Student: The target is PhoB, the transcriptional regulatory protein of the phosphate regulon. Its sequence is: MTASETPPNLLLVDDEQSIIDYIGLGLKYEKFPYQSANDCAEAEKLLREQSFDLVVLDRMLPDGDGLELCQKIRERYQIPVLMLSALGEVEDRVEGLNSGADDYLAKPFQFAELLARVRALLRRPNIAPKPDPGKEVKSGQIRILPHQRRVYKEGEEVELTPKEFELLHFLVSQSGRVFSKDDLVSHLWGADFDGFTNTVEVHISALRQKLGDDKRRLIRTVRGVGYAWEG

The starting design is a 77-residue minibinder: MTAREREIKRLKYRIMGHKHAIFFYGGDIVMLTSIWLKDGGDPDELIRKIEKNAREIRENIKELKEAQKRLAEVEAQ

Folding the sequences together gives this model.
Amino acid sequence: MTASETPPNLLLVDDEQSIIDYIGLGLKYEKFPYQSANDCAEAEKLLREQSFDLVVLDRMLPDGDGLELCQKIRERYQIPVLMLSALGEVEDRVEGLNSGADDYLAKPFQFAELLARVRALLRRPNIAPKPDPGKEVKSGQIRILPHQRRVYKEGEEVELTPKEFELLHFLVSQSGRVFSKDDLVSHLWGADFDGFTNTVEVHISALRQKLGDDKRRLIRTVRGVGYAWEG
Amino acid sequence: MTAREREIKRLKYRIMGHKHAIFFYGGDIVMLTSIWLKDGGDPDELIRKIEKNAREIRENIKELKEAQKRLAEVEAQ
Repeated sequence: MTASETPPNLLLVDDEQSIIDYIGLGLKYEKFPYQSANDCAEAEKLLREQSFDLVVLDRMLPDGDGLELCQKIRERYQIPVLMLSALGEVEDRVEGLNSGADDYLAKPFQFAELLARVRALLRRPNIAPKPDPGKEVKSGQIRILPHQRRVYKEGEEVELTPKEFELLHFLVSQSGRVFSKDDLVSHLWGADFDGFTNTVEVHISALRQKLGDDKRRLIRTVRGVGYAWEG
Repeated sequence: MTAREREIKRLKYRIMGHKHAIFFYGGDIVMLTSIWLKDGGDPDELIRKIEKNAREIRENIKELKEAQKRLAEVEAQ
């Protein structure tokens, strides 16, 4: 694998070590890097600390329902999720569809079946419409971990609402480019937003306060035009 | 749910887990032999990995039988 071709990074979440070992052998042979977790808490920790391109997630976990973790993953990280279910749990498959899982696979399965579904989900560009979710973004003393939706300033975490995070991530990723209020509304809230342009100003103000940007050195206001990330 | 009902559910879950383990460790053996046939390699290393998987299968068969016996005992009460 050349440095220009980074293989997708997978997270396996299952308390059955036999399945982790089985999938892991196949993934190592196919040269897919992966991490594993045996419960929800460990999975959430890994998701906060690292970036993943797909999650293989068992429904039945010792510390919680995998459906709830699936919903959280889809909402916070926007990563495709392949659910694993026990044979004979038809209700789990219906609930899985309602919880936003992208696909599911009944146990027991052959590795080739899992691999085919993994590859299909990784080829679906609309499943992850945002920029590369695993790529850390750094600007000065600001670090953004998009996969975990976490922001640090000088090593200390800054707690942002989802929209504040999206606004900051967008501006920093386009560092130096000036965006009008209307551009930012359209990008962050979409065409169906009711058009209150001062919504952006409220979020910029909140970001400045939370980042300690009272001198407007990180987020520059370009009077009559819009905002730019300058930090 | 009663304590008895919880124990029955727990035992059924254990039984399913052991059956899965037997299946997946057996699948490892098939995958290991398939890789060796395609790519070659040290045959002693292949055998050692197969033996490790066989030991896992043997242990899971033992645990499966114990869980099935315990389930039958609880259900007879």

How does it sit on the target?

Tutor: The complex structures and the effects on binding are all computed, not measured. The binder lays its first helix across PhoB. At the centre, binder F24 rests against target S18, I19, Y22, P108 and F109, with binder F23 also meeting P108 and F109. Binder M31 nestles among target Y22, L25, G26 and F111.

Toward one end, binder Y13 and M16 meet target M60 and A86 respectively, while binder H20 hydrogen-bonds to target E16 and binder Y25 to target D21. Farther along, binder D28 lies against target Y22 and L25, binder L32 against L25, and binder I35 and D39 against target Y29.

Student: What are G17R and K38L together likely to do to binding?

Tutor: Likely enhance it, and this mutant becomes the running best. Binder G17 only grazes target E16, whereas arginine lies against it and forms salt bridges with both D15 and E16, in an acidic loop. Binder position 38 hardly reaches target Y29 before or after, and binder Y25 loses its packing against target D21. The charge pairing is a plausible cause, but neither change is tested alone.

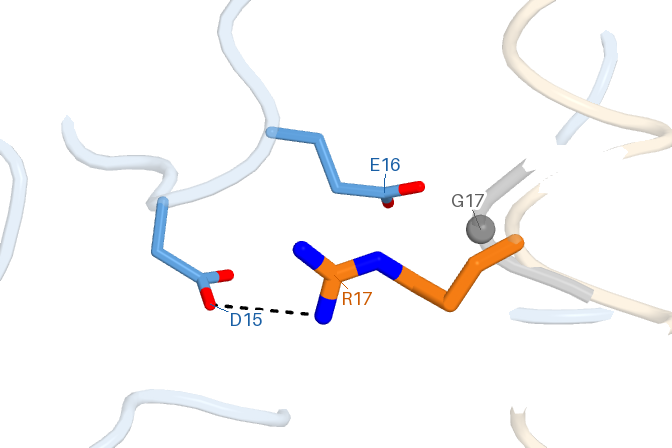
G17R is shown with the old residue in gray, the new side chain in orange, and target D15 and E16 in blue. These views use one predicted model apiece and draw its polar contacts as dashes; the text follows the consensus of the predictions, so the two can differ.

Student: Can F23W be regarded as beneficial for engagement of the target?

Tutor: No, it is predicted to be strongly detrimental. Binder F23 leans on target P108 and F109, and with tryptophan the complex cannot be modelled reliably. The larger ring may be awkward in this version of the binder, but there are no new contacts to confirm that.

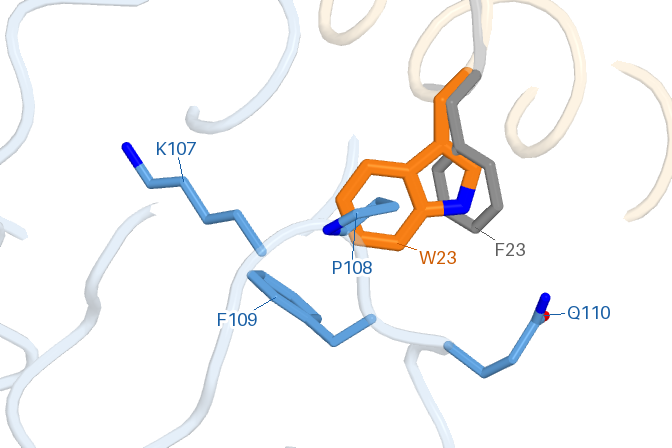
F23W is laid onto the earlier design's pose beside target K107, P108, F109 and Q110.

Student: If you tried A21K and I35L in the binder, what outcome for binding would you anticipate?

Tutor: A steep predicted decline. Binder A21 just brushes target S18, and binder I35 sits against target Y29. The mutant has no dependable placement. Lysine might crowd the target helix, or leucine might fit the tyrosine poorly.

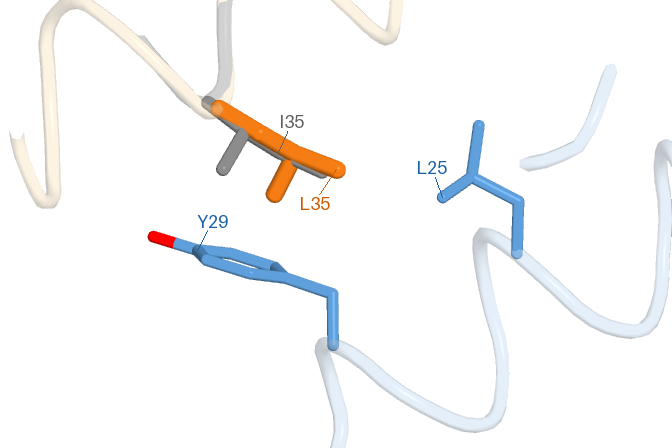
I35L is overlaid on the earlier design's pose near target L25 and Y29.

Student: What's A21R with G27I likely to do to binding?

Tutor: Likely diminish it greatly. Binder A21 and G27 skim target S18 and Y22 respectively, and enlarging both leaves the docking uncertain. A long, positive side chain at 21 is again a suspect, though each time it comes with another change.

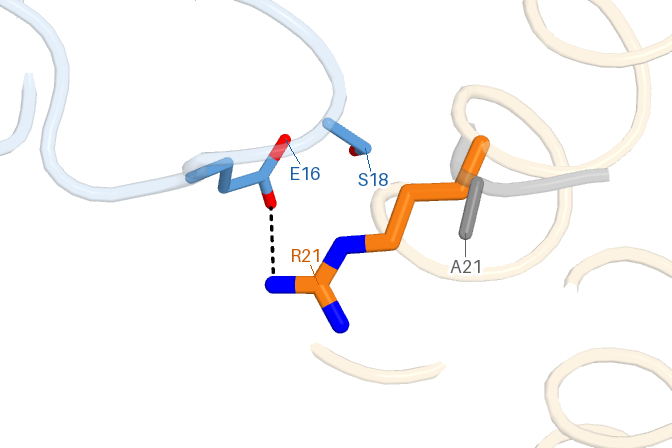
A21R appears with target E16 and S18.

Student: Can F23Q with I35T be regarded as beneficial?

Tutor: No, the pair is expected to be very detrimental, and no convincing complex emerges. Binder F23 covers target P108 and F109, and binder I35 meets target Y29. More polar replacements probably suit those ring surfaces less well, although their effects cannot be separated.

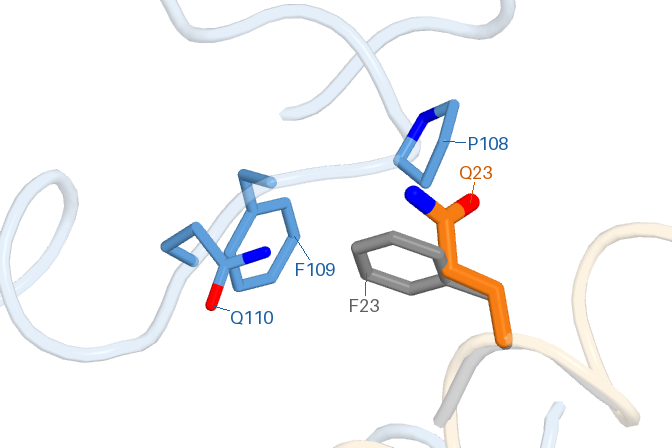
F23Q is placed on the earlier design's pose next to target P108, F109 and Q110.

Student: If you tried M16W, what would you anticipate?

Tutor: A large decline in predicted binding. Binder M16 rests on target A86, while the mutant has no trustworthy pose. A flexible methionine may adapt to that loop in a way a broad, rigid ring cannot.

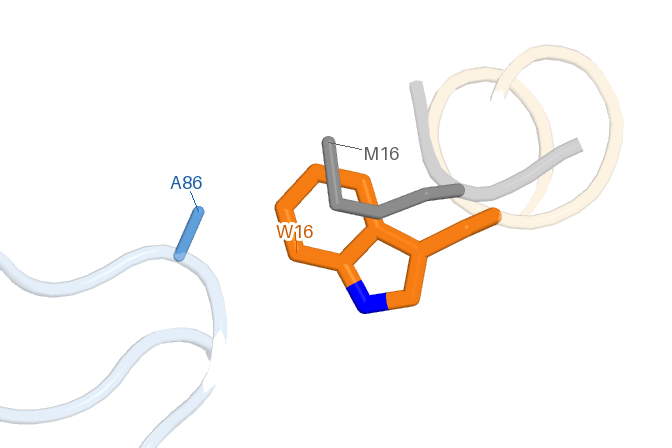
M16W is shown beside target A86.

Student: What are R17Q and F24W likely to do?

Tutor: Likely diminish binding sharply, with no clear bound arrangement. Glutamine lacks the charge that pairs binder R17 with target D15 and E16. Tryptophan adds bulk where binder F24 already fits between the target's helix and its P108 and F109 loop. Either could be responsible.

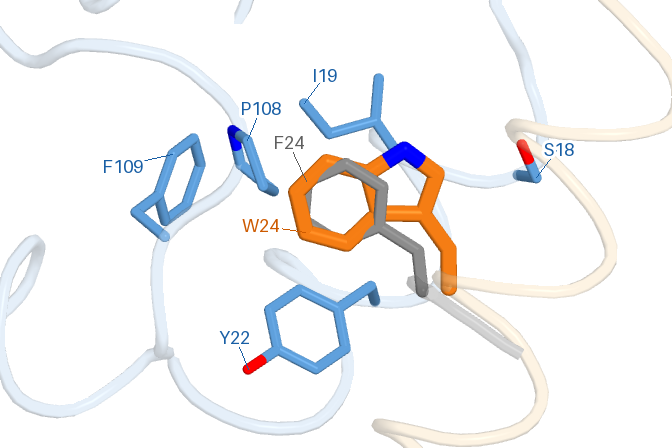
F24W is drawn among target S18, I19, Y22, P108 and F109.

Student: Can R17Y be regarded as beneficial for engagement?

Tutor: No, it is predicted to be highly detrimental. Tyrosine cannot replace the salt bridges to target D15 and E16, and the binder's position becomes uncertain. Since binder L38 is still present, this points to the arginine itself mattering.

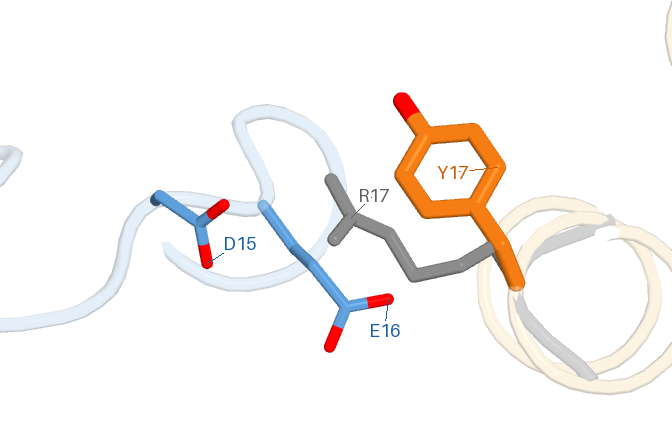
R17Y is laid onto the earlier design's pose by target D15 and E16.

Student: What outcome would you anticipate from I35S?

Tutor: A decline in predicted binding. Serine still contacts target Y29, as isoleucine does, but binder D39 stops packing against that ring. A small polar residue probably gives this end of the interface less hydrophobic support.

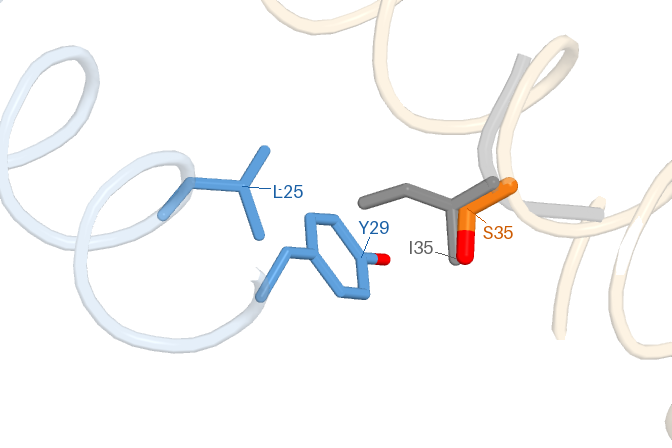
I35S appears alongside target L25 and Y29.

Student: What's R17A likely to do to binding?

Tutor: Likely diminish it severely. Alanine has neither the reach nor the charge to pair with target D15 and E16, and no reliable complex results. A small replacement fares poorly just as a bulky one does, suggesting that the lost salt bridges are the problem.

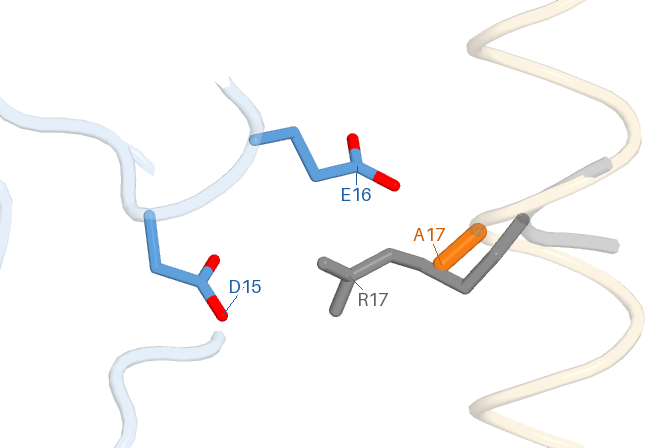
R17A is shown with target D15 and E16.

Student: Can M31Y be regarded as beneficial?

Tutor: No, it is modelled as very detrimental. Binder M31 tucks among target Y22, L25, G26 and F111, whereas the mutant cannot be placed with confidence. That largely hydrophobic hollow may not accommodate a stiff ring with a polar tip.

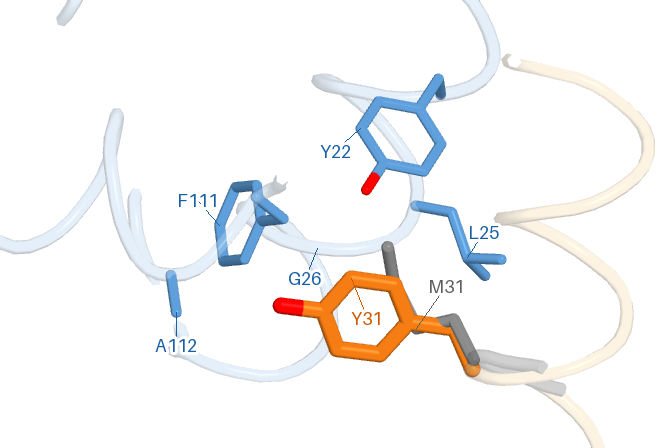
M31Y is drawn with target Y22, L25, G26, F111 and A112.

Student: If you tried F23Y with D39S, what would you anticipate?

Tutor: A large drop in expected binding, with the pose left unresolved. One change adds a hydroxyl to the ring facing target P108 and F109, and the other shortens a side chain touching target Y29. The contacts do not reveal which costs more.

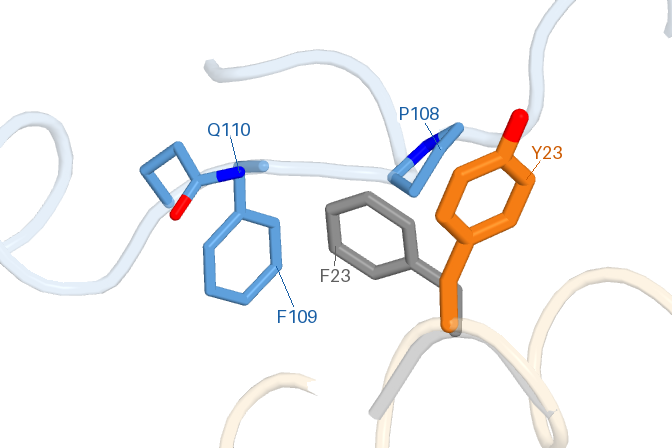
F23Y is overlaid on the earlier design's pose beside target P108, F109 and Q110.

Student: What's D28T likely to do to binding?

Tutor: Likely enhance it greatly, and this mutant becomes the running best, keeping G17R and K38L. Binder D28 presses against target Y22, while threonine only brushes target D21, Y22 and L25, so closer packing at this position does not explain the gain. Perhaps it helps to remove a negative charge near target D21, in a spot where hydrophobic neighbours would also shield it from water.

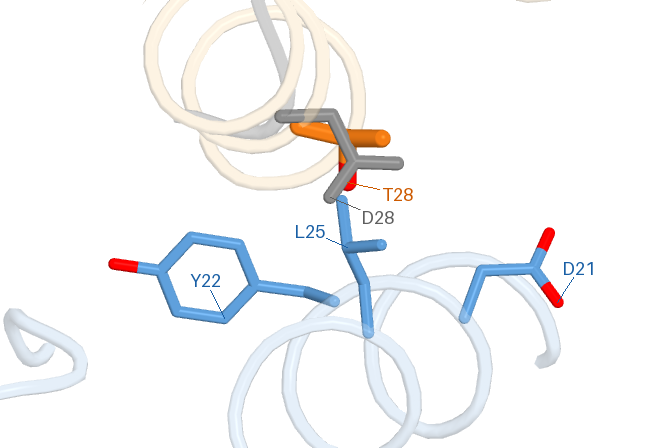
D28T is shown near target D21, Y22 and L25.

Student: Can F23W be regarded as beneficial on this running best?

Tutor: No, here it is predicted to be inconsequential, so F23 stays. Tryptophan keeps the contact with target P108 and trades packing on F109 for a hydrogen bond to its backbone. The same change is predicted to be very costly with binder D28, so T28 may make the interface more forgiving.

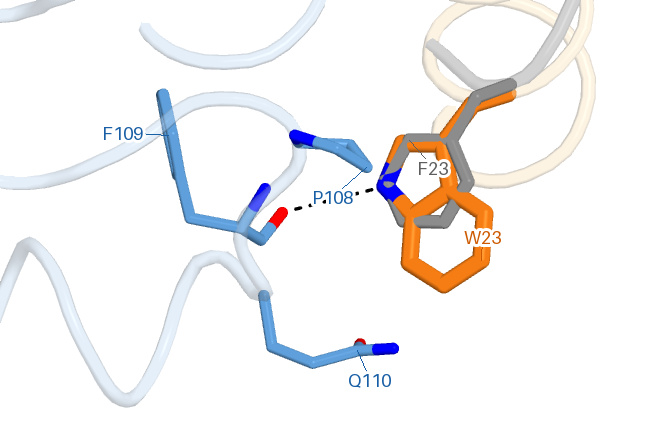
F23W appears with target P108, F109 and Q110.

Student: If you tried R17Y with T28 in place, what would you anticipate?

Tutor: Again a steep decline in predicted binding. The charge that pairs with target D15 and E16 is gone, and no credible pose is found. Threonine at 28 apparently cannot compensate.

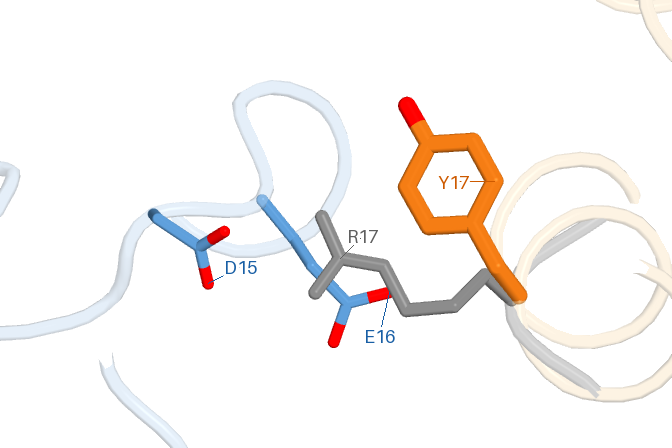
R17Y is set onto the earlier design's pose alongside target D15 and E16.

Student: What's G27Q likely to do to binding?

Tutor: Likely next to nothing, so G27 stays. Glutamine lies against target Y22, which glycine scarcely reaches. There seems to be room for a side chain here, but the added contact brings no clear predicted benefit.

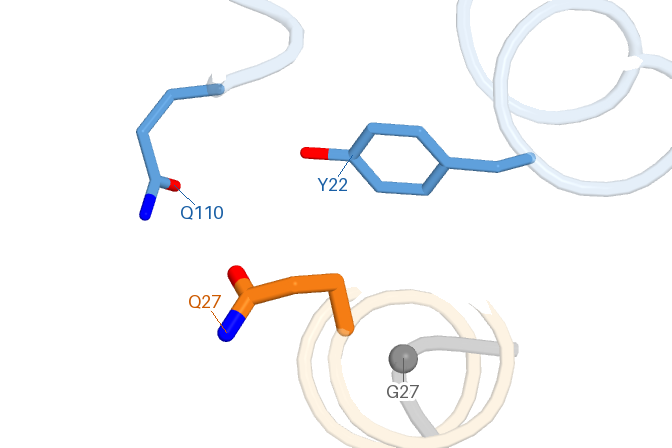
G27Q is drawn beside target Y22 and Q110.

Student: Which design is best overall?

Tutor: The one carrying G17R, D28T and K38L. Its interface is confidently modelled, and its predicted binding is far better than the starting design's. Its sequence is: MTAREREIKRLKYRIMRHKHAIFFYGGTIVMLTSIWLLDGGDPDELIRKIEKNAREIRENIKELKEAQKRLAEVEAQ

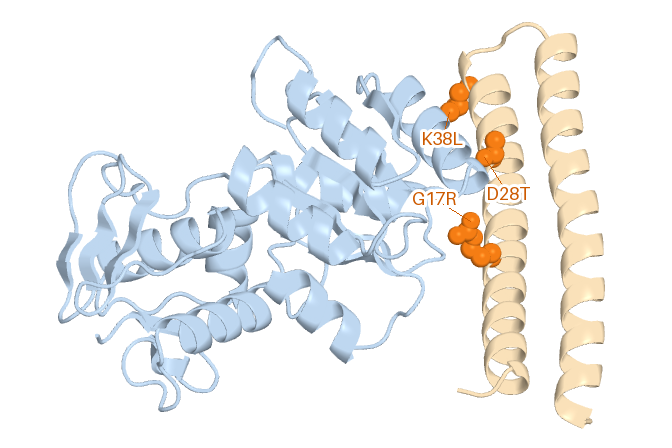
The whole final complex shows the target in pale blue and the binder in pale orange, with the side chains from G17R, D28T and K38L as orange spheres.

Student: So what does this target want from a binder?

Tutor: The predictions favor a helix with a hydrophobic face and an arginine at binder position 17 to pair with target D15 and E16. On that face they favor phenylalanines at 23 and 24 against target P108 and F109, flexible methionines at 16 and 31, and isoleucine at 35 beside target L25 and Y29. Binder H20, Y25, L32 and D39 complete the interface, though neither they nor F24 are changed alone. At binder position 28, neutral threonine is much preferred to aspartate.

They disfavor replacing binder R17, putting large rings at 16 or 31, and shrinking 35 to serine. Long, positive residues at 21 are suspect, though only from paired changes. Tryptophan at 23 and glutamine at 27 are tolerated alongside T28, without a predicted gain.